The binder covers a patch of β-strands and adjoining loops on a VOC family protein from Actinomycetes. Tyrosine, histidine and methionine side chains offer a surface to pack against, with threonines, cysteines and aspartates alongside them. The starting design is a helical minibinder of 73 residues. All structures and effects on binding described here are computed, not measured.

Target sequence: MTATLSFTCTTIDAADPPTLAQFYSRLLGWQIYHSDADYAMVGDGHTTLCFGAVAGHTPPRWPDDPGHPKRVHFDLAVDDLAAATARAVELGATLPDFQPGADPDWAGHQPWTIVLDPEGTPICLNIAAPQ

Starting binder sequence: NQPKKRALLLVVEYALKKGPEHALRILRQHLEKAIEAGDDVTAELARAMIEAVEKHRDDVEAIVRELRALVNQ

The predicted pose of the binder on its target:
């Protein structure tokens, strides 16, 4: 007998699931499937993000903390870097000072921008390039 | 309507991690909201899912099997 595995969602630990769900729903145009203090879910019919409340959750730092490094970030393709950055900040993201994507030695062909979601998870905004 | 059904399935399966009574509370909330919105598809599914959870309260595998069958009809 062989077990069947199905990928259902990515779950991110959070202090405030409803705030994250609302942020990603507005940023990506995704539907909120559920939202309460214990957990929240957003999706587009193909990908589902879940945010689960964890007592004492410590958000990641940017730049990375060597003793407590981040494990995840998101990559979003955008058609206008400045406009997408401004929209993300309007919705509750933070634009940190440290921007490796603005450095010509790091950015390569095109610049990219890091914004932090409401709980500090990095989101890399990339000009509409294939991932 | 299939994306709506799959979304509710994901919500309920996640809720079941906290037990069948928690899943029932979540389902009843979704049923109430669906009725208020005139969303007959979600309301009908939520009712059927409530019945499945109540029927199999102590058997999570049976619950999940029936919930998935309801979505795949």
């Amino acid at each position: 007998m062989t077990a069947t595995l199905s990928f259902t969602c990515t779950t991110i630990d959070a202090a405030d699931p409803p705030t994250l769900a609302q942020f990603y729903s507005r940023l990506l145009g995704w539907q909120i499937y559920h939202s309460d203090a214990d957990y929240a879910m957003v999706g587009d019919g193909h990908t589902t993000l879940c945010f689960g409340a964890v007592a004492g959750h410590t958000p990641p730092r940017w730049p990375d903390d060597p003793g407590h490094p981040k494990r995840v970030h998101f990559d979003l393709a955008v058609d206008d870097l400045a406009a997408a950055t401004a929209r993300a900040v309007e919705l509750g993201a933070t634009l940190p000072d440290f921007q490796p994507g603005a450095d010509p030695d790091w950015a390569g062909h095109q610049p990219w921008t890091i914004v932090l979601d409401p709980e500090g998870t990095p989101i890399c905004l990339n000009i509409a390039a294939p991932q | 309507n299939q994306p709506k059904k799959r979304a509710l399935l994901l919500v309920v399966e996640y809720a079941l991690k906290k037990g069948p009574e928690h899943a029932l509370r979540i389902l009843r909330q979704h049923l109430e909201k669906a009725i208020e919105a005139g969303d007959d598809v979600t309301a009908e599914l939520a009712r059927a899912m409530i019945e499945a959870v109540e029927k199999h309260r102590d058997d999570v595998e049976a619950i999940v099997r029936e919930l998935r069958a309801l979505v795949n009809q």

At the outset, the binder's first helix supplies most of the interface through Ala7, Leu10, Val11, Tyr14 and Lys18, while Ile26 and His30 of its second helix meet target His34. Each variant is built on the best design so far, called the baseline, and compared with it.

The first variant, I26Y in the second helix, ranks lower than the starting design. Binder Ile26 rests against target His34, whereas with tyrosine the binder cannot be placed reliably. The larger ring may not fit the available space, and isoleucine stays.

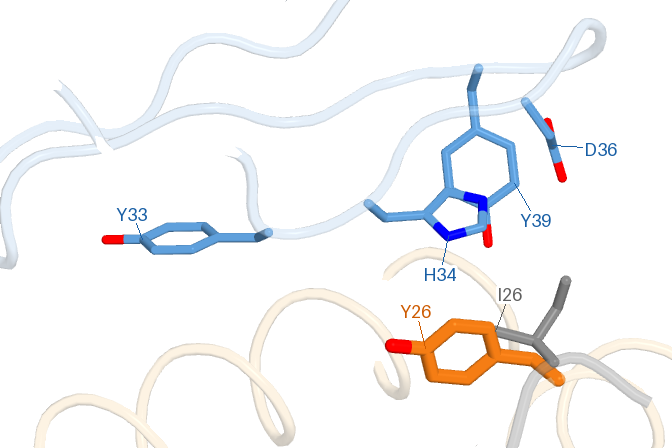
I26Y beside target Tyr33, His34, Asp36 and Tyr39, with the old side chain in gray, the new one in orange and target residues in blue. Dashes in these pictures mark polar contacts in a single prediction; some don't hold up in repeat predictions, and the text doesn't count them.

With Y14W in the first helix, predicted affinity is essentially unchanged. Binder Tyr14 lies against target Tyr39, Met41 and Cys50; tryptophan keeps the first two partners but loses Cys50. Either aromatic ring appears serviceable here, and the baseline retains tyrosine.

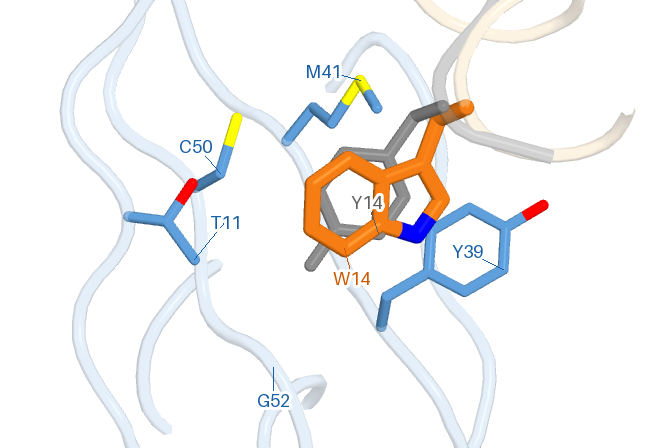
Y14W among target Thr11, Tyr39, Met41 and Cys50.

Combining V11Y and A15Y in the first helix is predicted to weaken binding greatly. Binder Val11 nestles among target Tyr33, His34 and Met41, and its backbone hydrogen-bonds to target Tyr39, which binder Ala15 only grazes. The variant has no dependable binding pose, suggesting crowding by one or both new rings.

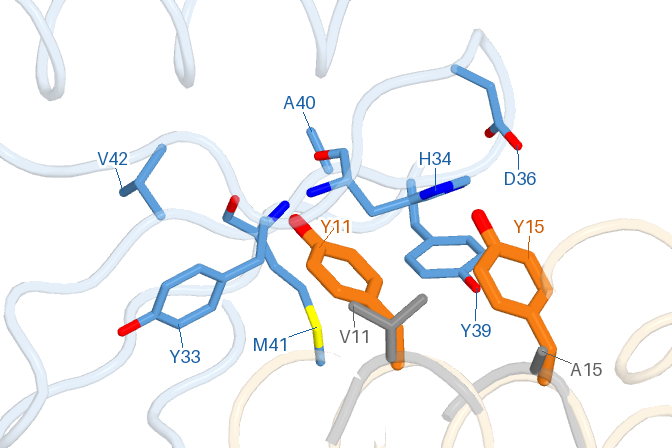
V11Y and A15Y, overlaid on the earlier design's pose, near target Tyr33, His34, Tyr39 and Met41.

The pair Y14V and H22L, one change in each of the first two helices, ranks far lower. It removes the binder ring that meets target Tyr39, Met41 and Cys50, along with a histidine that merely brushes target Asp38 and Tyr39, and the binder's placement becomes uncertain. Loss of Tyr14 is the likelier cause, although neither change is tested alone.

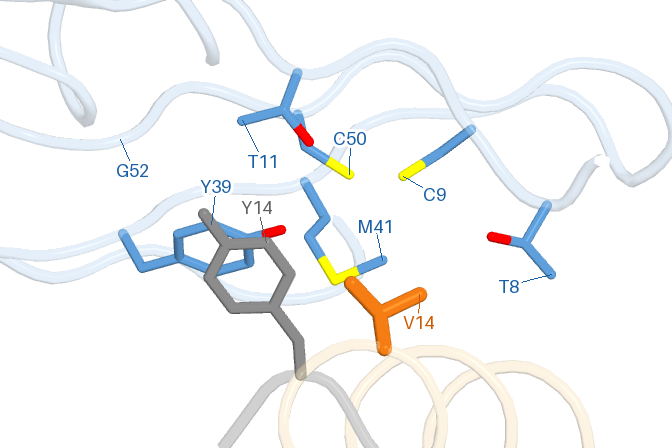
Y14V facing target Tyr39, Met41 and Cys50.

The predicted effect of Q29D, in the second helix, is neutral. Binder Gln29 has only a glancing contact with target His34, and aspartate makes no lasting one, although binder His30 now packs against that histidine. Position 29 seems peripheral, and the change is not kept.

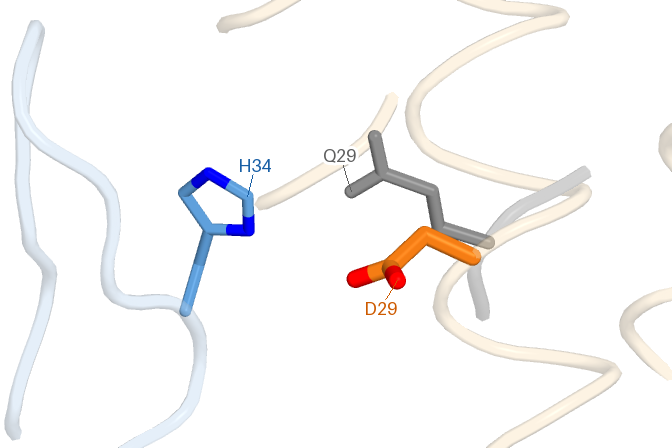
Q29D near target His34.

A variant carrying L10Y in the first helix and I26L in the second is expected to be a weaker binder. In the baseline, Leu10 sits on target Thr8 and Thr48, and Ile26 on target His34; the variant yields no reliable arrangement. Added bulk at position 10 or altered branching at position 26 could be responsible.

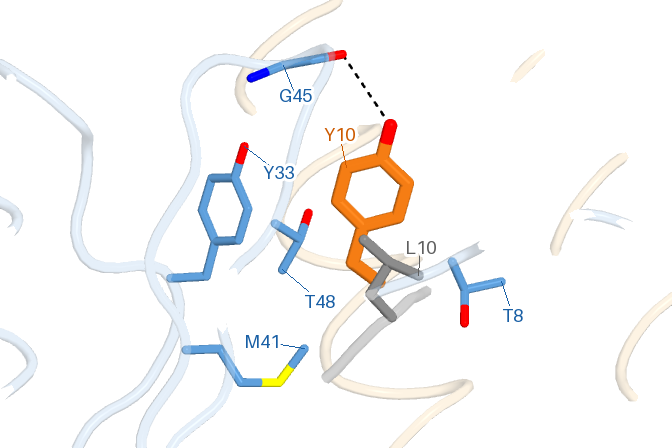
L10Y near target Thr8, Tyr33, Met41 and Thr48.

When A7I in the first helix is paired with H22K in the second, predicted affinity rises. Binder Ile7 meets target Tyr33 as alanine does, but offers more nonpolar surface. Binder Lys22 replaces a marginal histidine contact with salt bridges to target Asp36 and Asp38, also lying against the latter, and binder Ala15 settles onto target Tyr39. Charge complementarity is a plausible explanation, though the two contributions cannot be separated. Both changes enter the baseline.

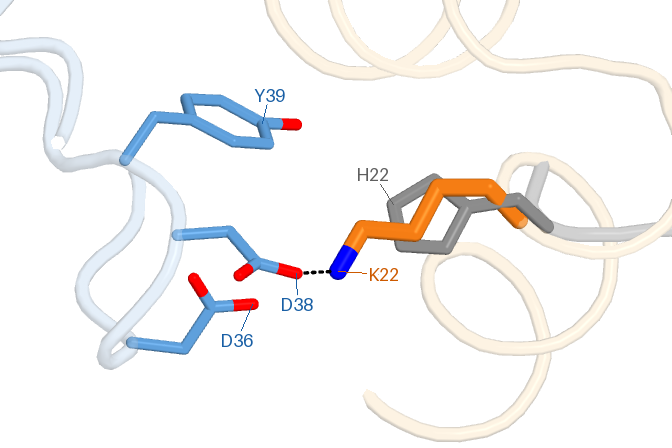
H22K beside target Asp36, Asp38 and Tyr39.

The next change, I7L, has a strongly negative predicted effect. Both isomers pack against target Tyr33, so the contacts do not explain the difference. Side-chain shape may matter at this point in the first helix, and Ile7 is retained.

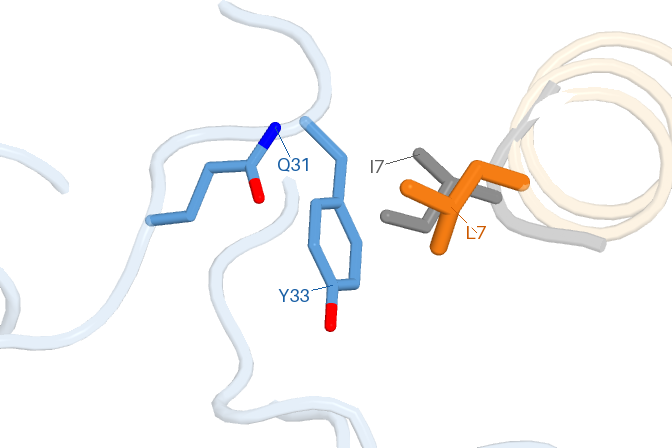
I7L beside target Gln31 and Tyr33.

Further along the first helix, K18Y is predicted to strengthen binding. Binder Lys18, which forms a salt bridge with target Asp38 in the starting design, hardly reaches it in the current baseline. Tyrosine hydrogen-bonds to the backbone of that aspartate and packs against both it and target Tyr39. Binder Tyr14 also gains contact with target Cys9 and a hydrogen bond to target Thr11, while binder Ile26 reaches target Tyr39. The ring probably helps seat the helix more fully, and it is carried forward.

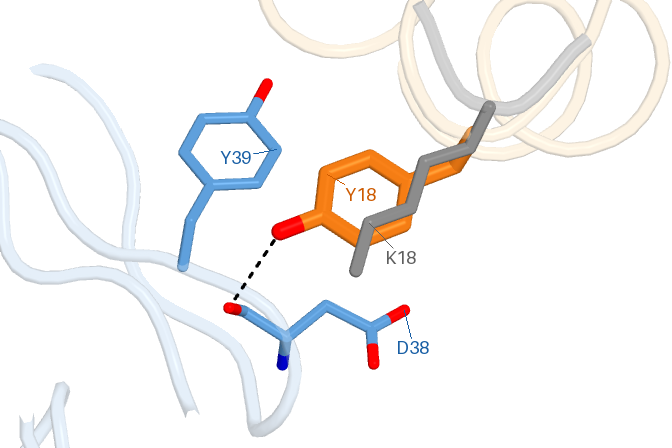
K18Y next to target Asp38 and Tyr39.

With Y18R and the third-helix change T42I together, predicted affinity falls. Binder Arg18 only skims target Asp38, giving up the tyrosine's hydrogen bond and ring packing. Binder position 42 makes no persistent target contact in either form, so the loss at position 18 is the more probable cause.

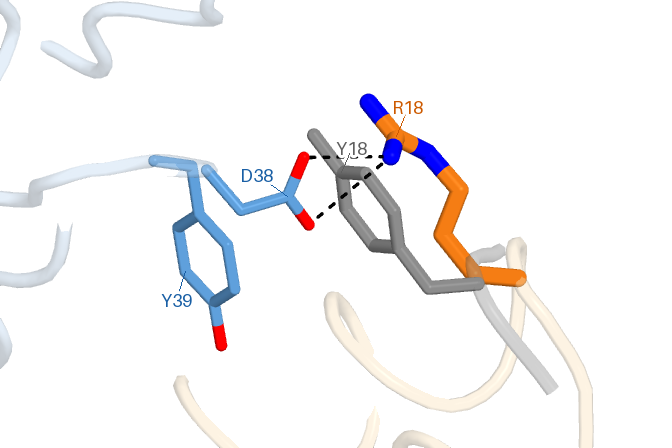
Y18R next to target Asp38 and Tyr39.

The first-helix variant A15R ranks far lower than the baseline. Binder Ala15 now lies against target Tyr39, and with arginine no trustworthy pose emerges. A long, charged side chain probably cannot be accommodated where a methyl group fits, a reading consistent with the earlier variant containing A15Y.

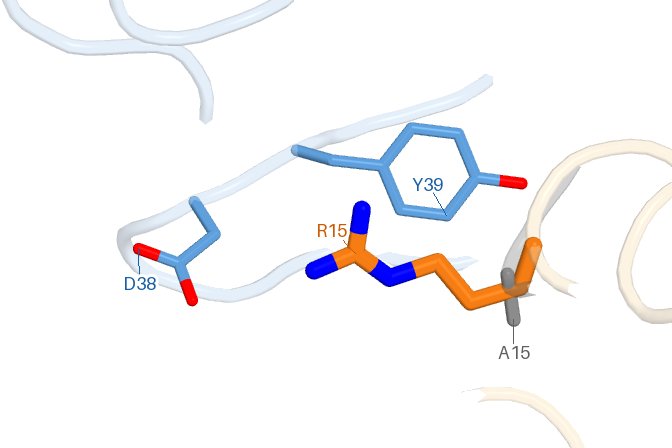
A15R near target Asp38 and Tyr39.

For R25T, in the second helix, the predicted effect is positive. Neither arginine nor threonine holds a stable contact with the target, so the interface offers no direct explanation. An indirect effect on the binder's own structure or charge is possible. Thr25 joins the baseline.

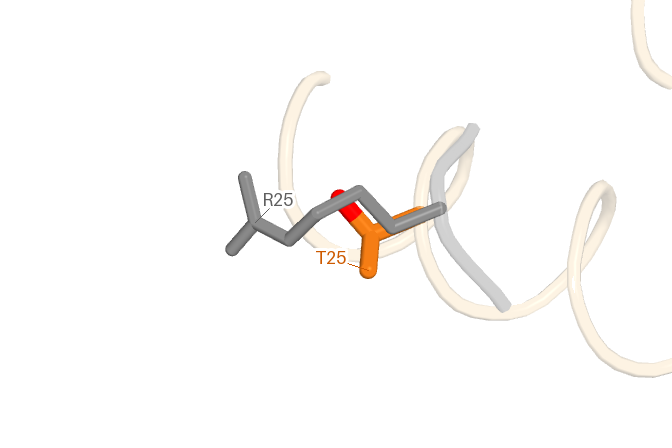
R25T, with no target residue close enough to be drawn.

The variant combining V11F in the first helix with Q29N in the second is expected to be a much weaker binder. Binder Val11 fits against target Tyr33 and His34, while binder Gln29 scarcely meets His34; after the changes, the complex cannot be modelled with confidence. Since position 29 tolerates aspartate, suspicion falls on phenylalanine. Both variants with a ring at position 11 fare badly, although each carries a second change.

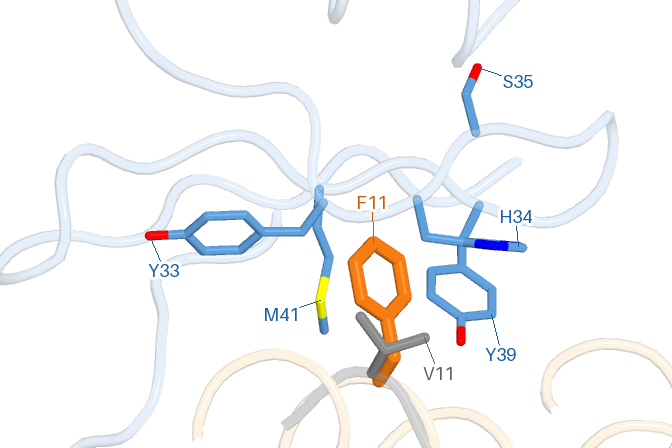
V11F, overlaid on the earlier design's pose, among target Tyr33, His34, Tyr39 and Met41.

Shortening a second-helix side chain through I26V is predicted to strengthen binding. Valine keeps the isoleucine's contact with target His34 but gives up target Tyr39, against which binder Lys22 now packs. Removing one carbon may let the neighbouring side chains settle better, in keeping with the lower ranks of the variants bearing tyrosine or leucine here. Val26 is adopted.

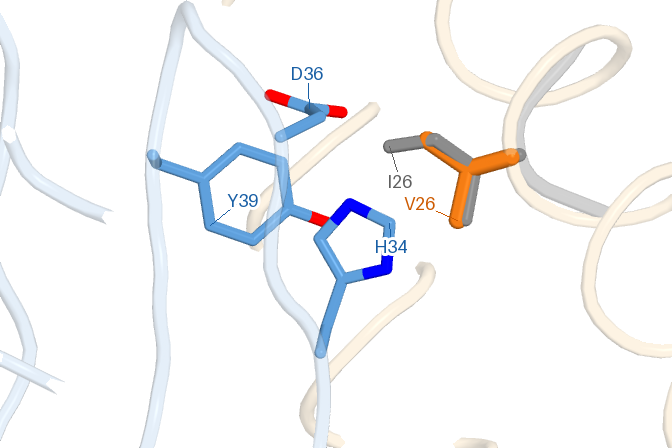
I26V near target His34, Asp36 and Tyr39.

At the same position, V26Q makes predicted affinity fall sharply. Where valine touches only target His34, glutamine packs against and hydrogen-bonds to both His34 and Tyr39. However, binder Leu10, Val11 and Ala15 lose their packing against target Thr8, Met41 and Tyr39, respectively. The longer polar side chain seems to gain its local bonds at the expense of the first helix, so valine stays.

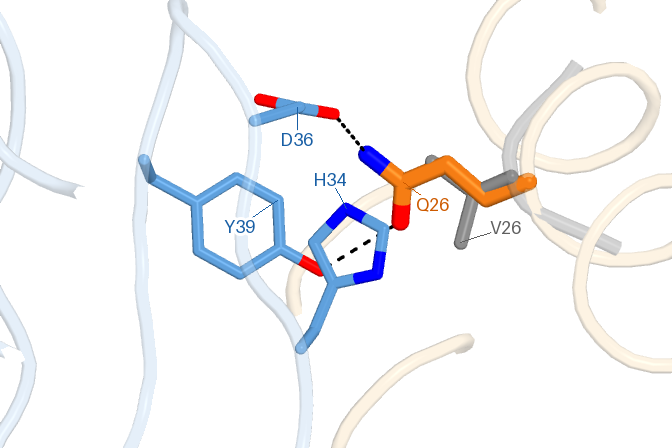
V26Q near target His34, Asp36 and Tyr39.

R57P, in a binder loop, ranks about level with the baseline. Neither residue engages the target consistently, and the loop apparently tolerates proline's restricted backbone. The change is not carried forward.

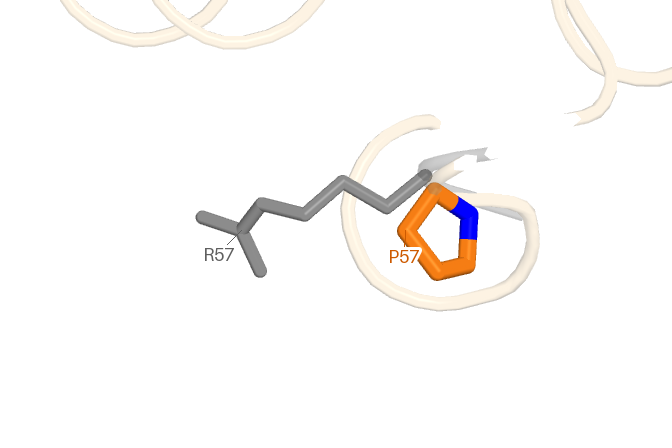
R57P, with no target residue near enough to appear.

Back in the second helix, Q29H leaves predicted affinity about the same. The glutamine's faint contact with target His34 gives way to no sustained contact at all. As with Q29D, this suggests that the position contributes little, and Gln29 remains.

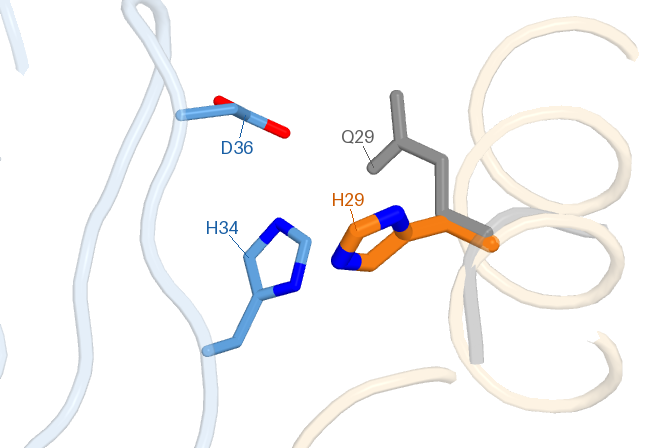
Q29H near target His34 and Asp36.

The best design overall is the I26V variant, which also carries A7I, K18Y, H22K and R25T. It ranks far higher than the starting design, and its interface is predicted with confidence.

Final binder sequence: NQPKKRILLLVVEYALKYGPEKALTVLRQHLEKAIEAGDDVTAELARAMIEAVEKHRDDVEAIVRELRALVNQ

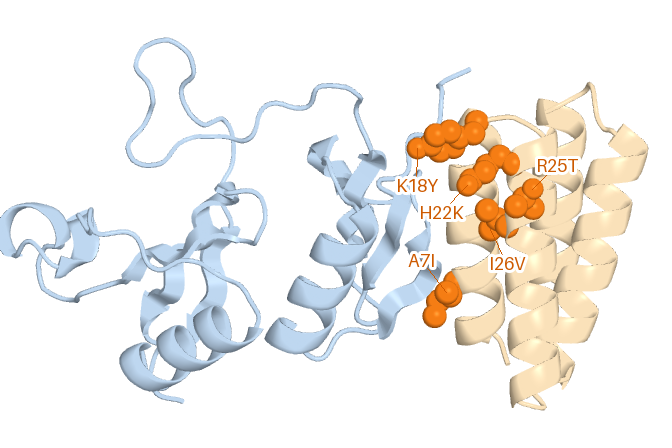
The whole final complex, with the target in pale blue, the binder in pale orange and side chains that differ from the start as orange spheres.

Against this target, the predictions favor a first helix with closely fitted nonpolar side chains: Ile7 on target Tyr33, Leu10 on target Thr8, Val11 among target Tyr33, His34 and Met41, and Ala15 on target Tyr39. They also favor an aromatic ring at binder position 14, over target Tyr39 and Met41, and a tyrosine at position 18 that both packs and hydrogen-bonds to the backbone of target Asp38. On the second helix, the preferred arrangement sets Lys22 against target Asp36 and Asp38, with a compact Val26 and a hydrogen-bonding His30 against target His34. Threonine is preferred to arginine at binder position 25, for reasons the contacts do not reveal.

The predictions argue against leucine at binder position 7, arginine at 15, and tyrosine or glutamine at 26. Less directly, because the evidence comes from paired changes, they also discourage aromatic rings at positions 10, 11 and 15, and removal of the rings at 14 and 18. On this surface, new hydrogen bonds appear worthwhile only when they leave the packing of the first helix intact.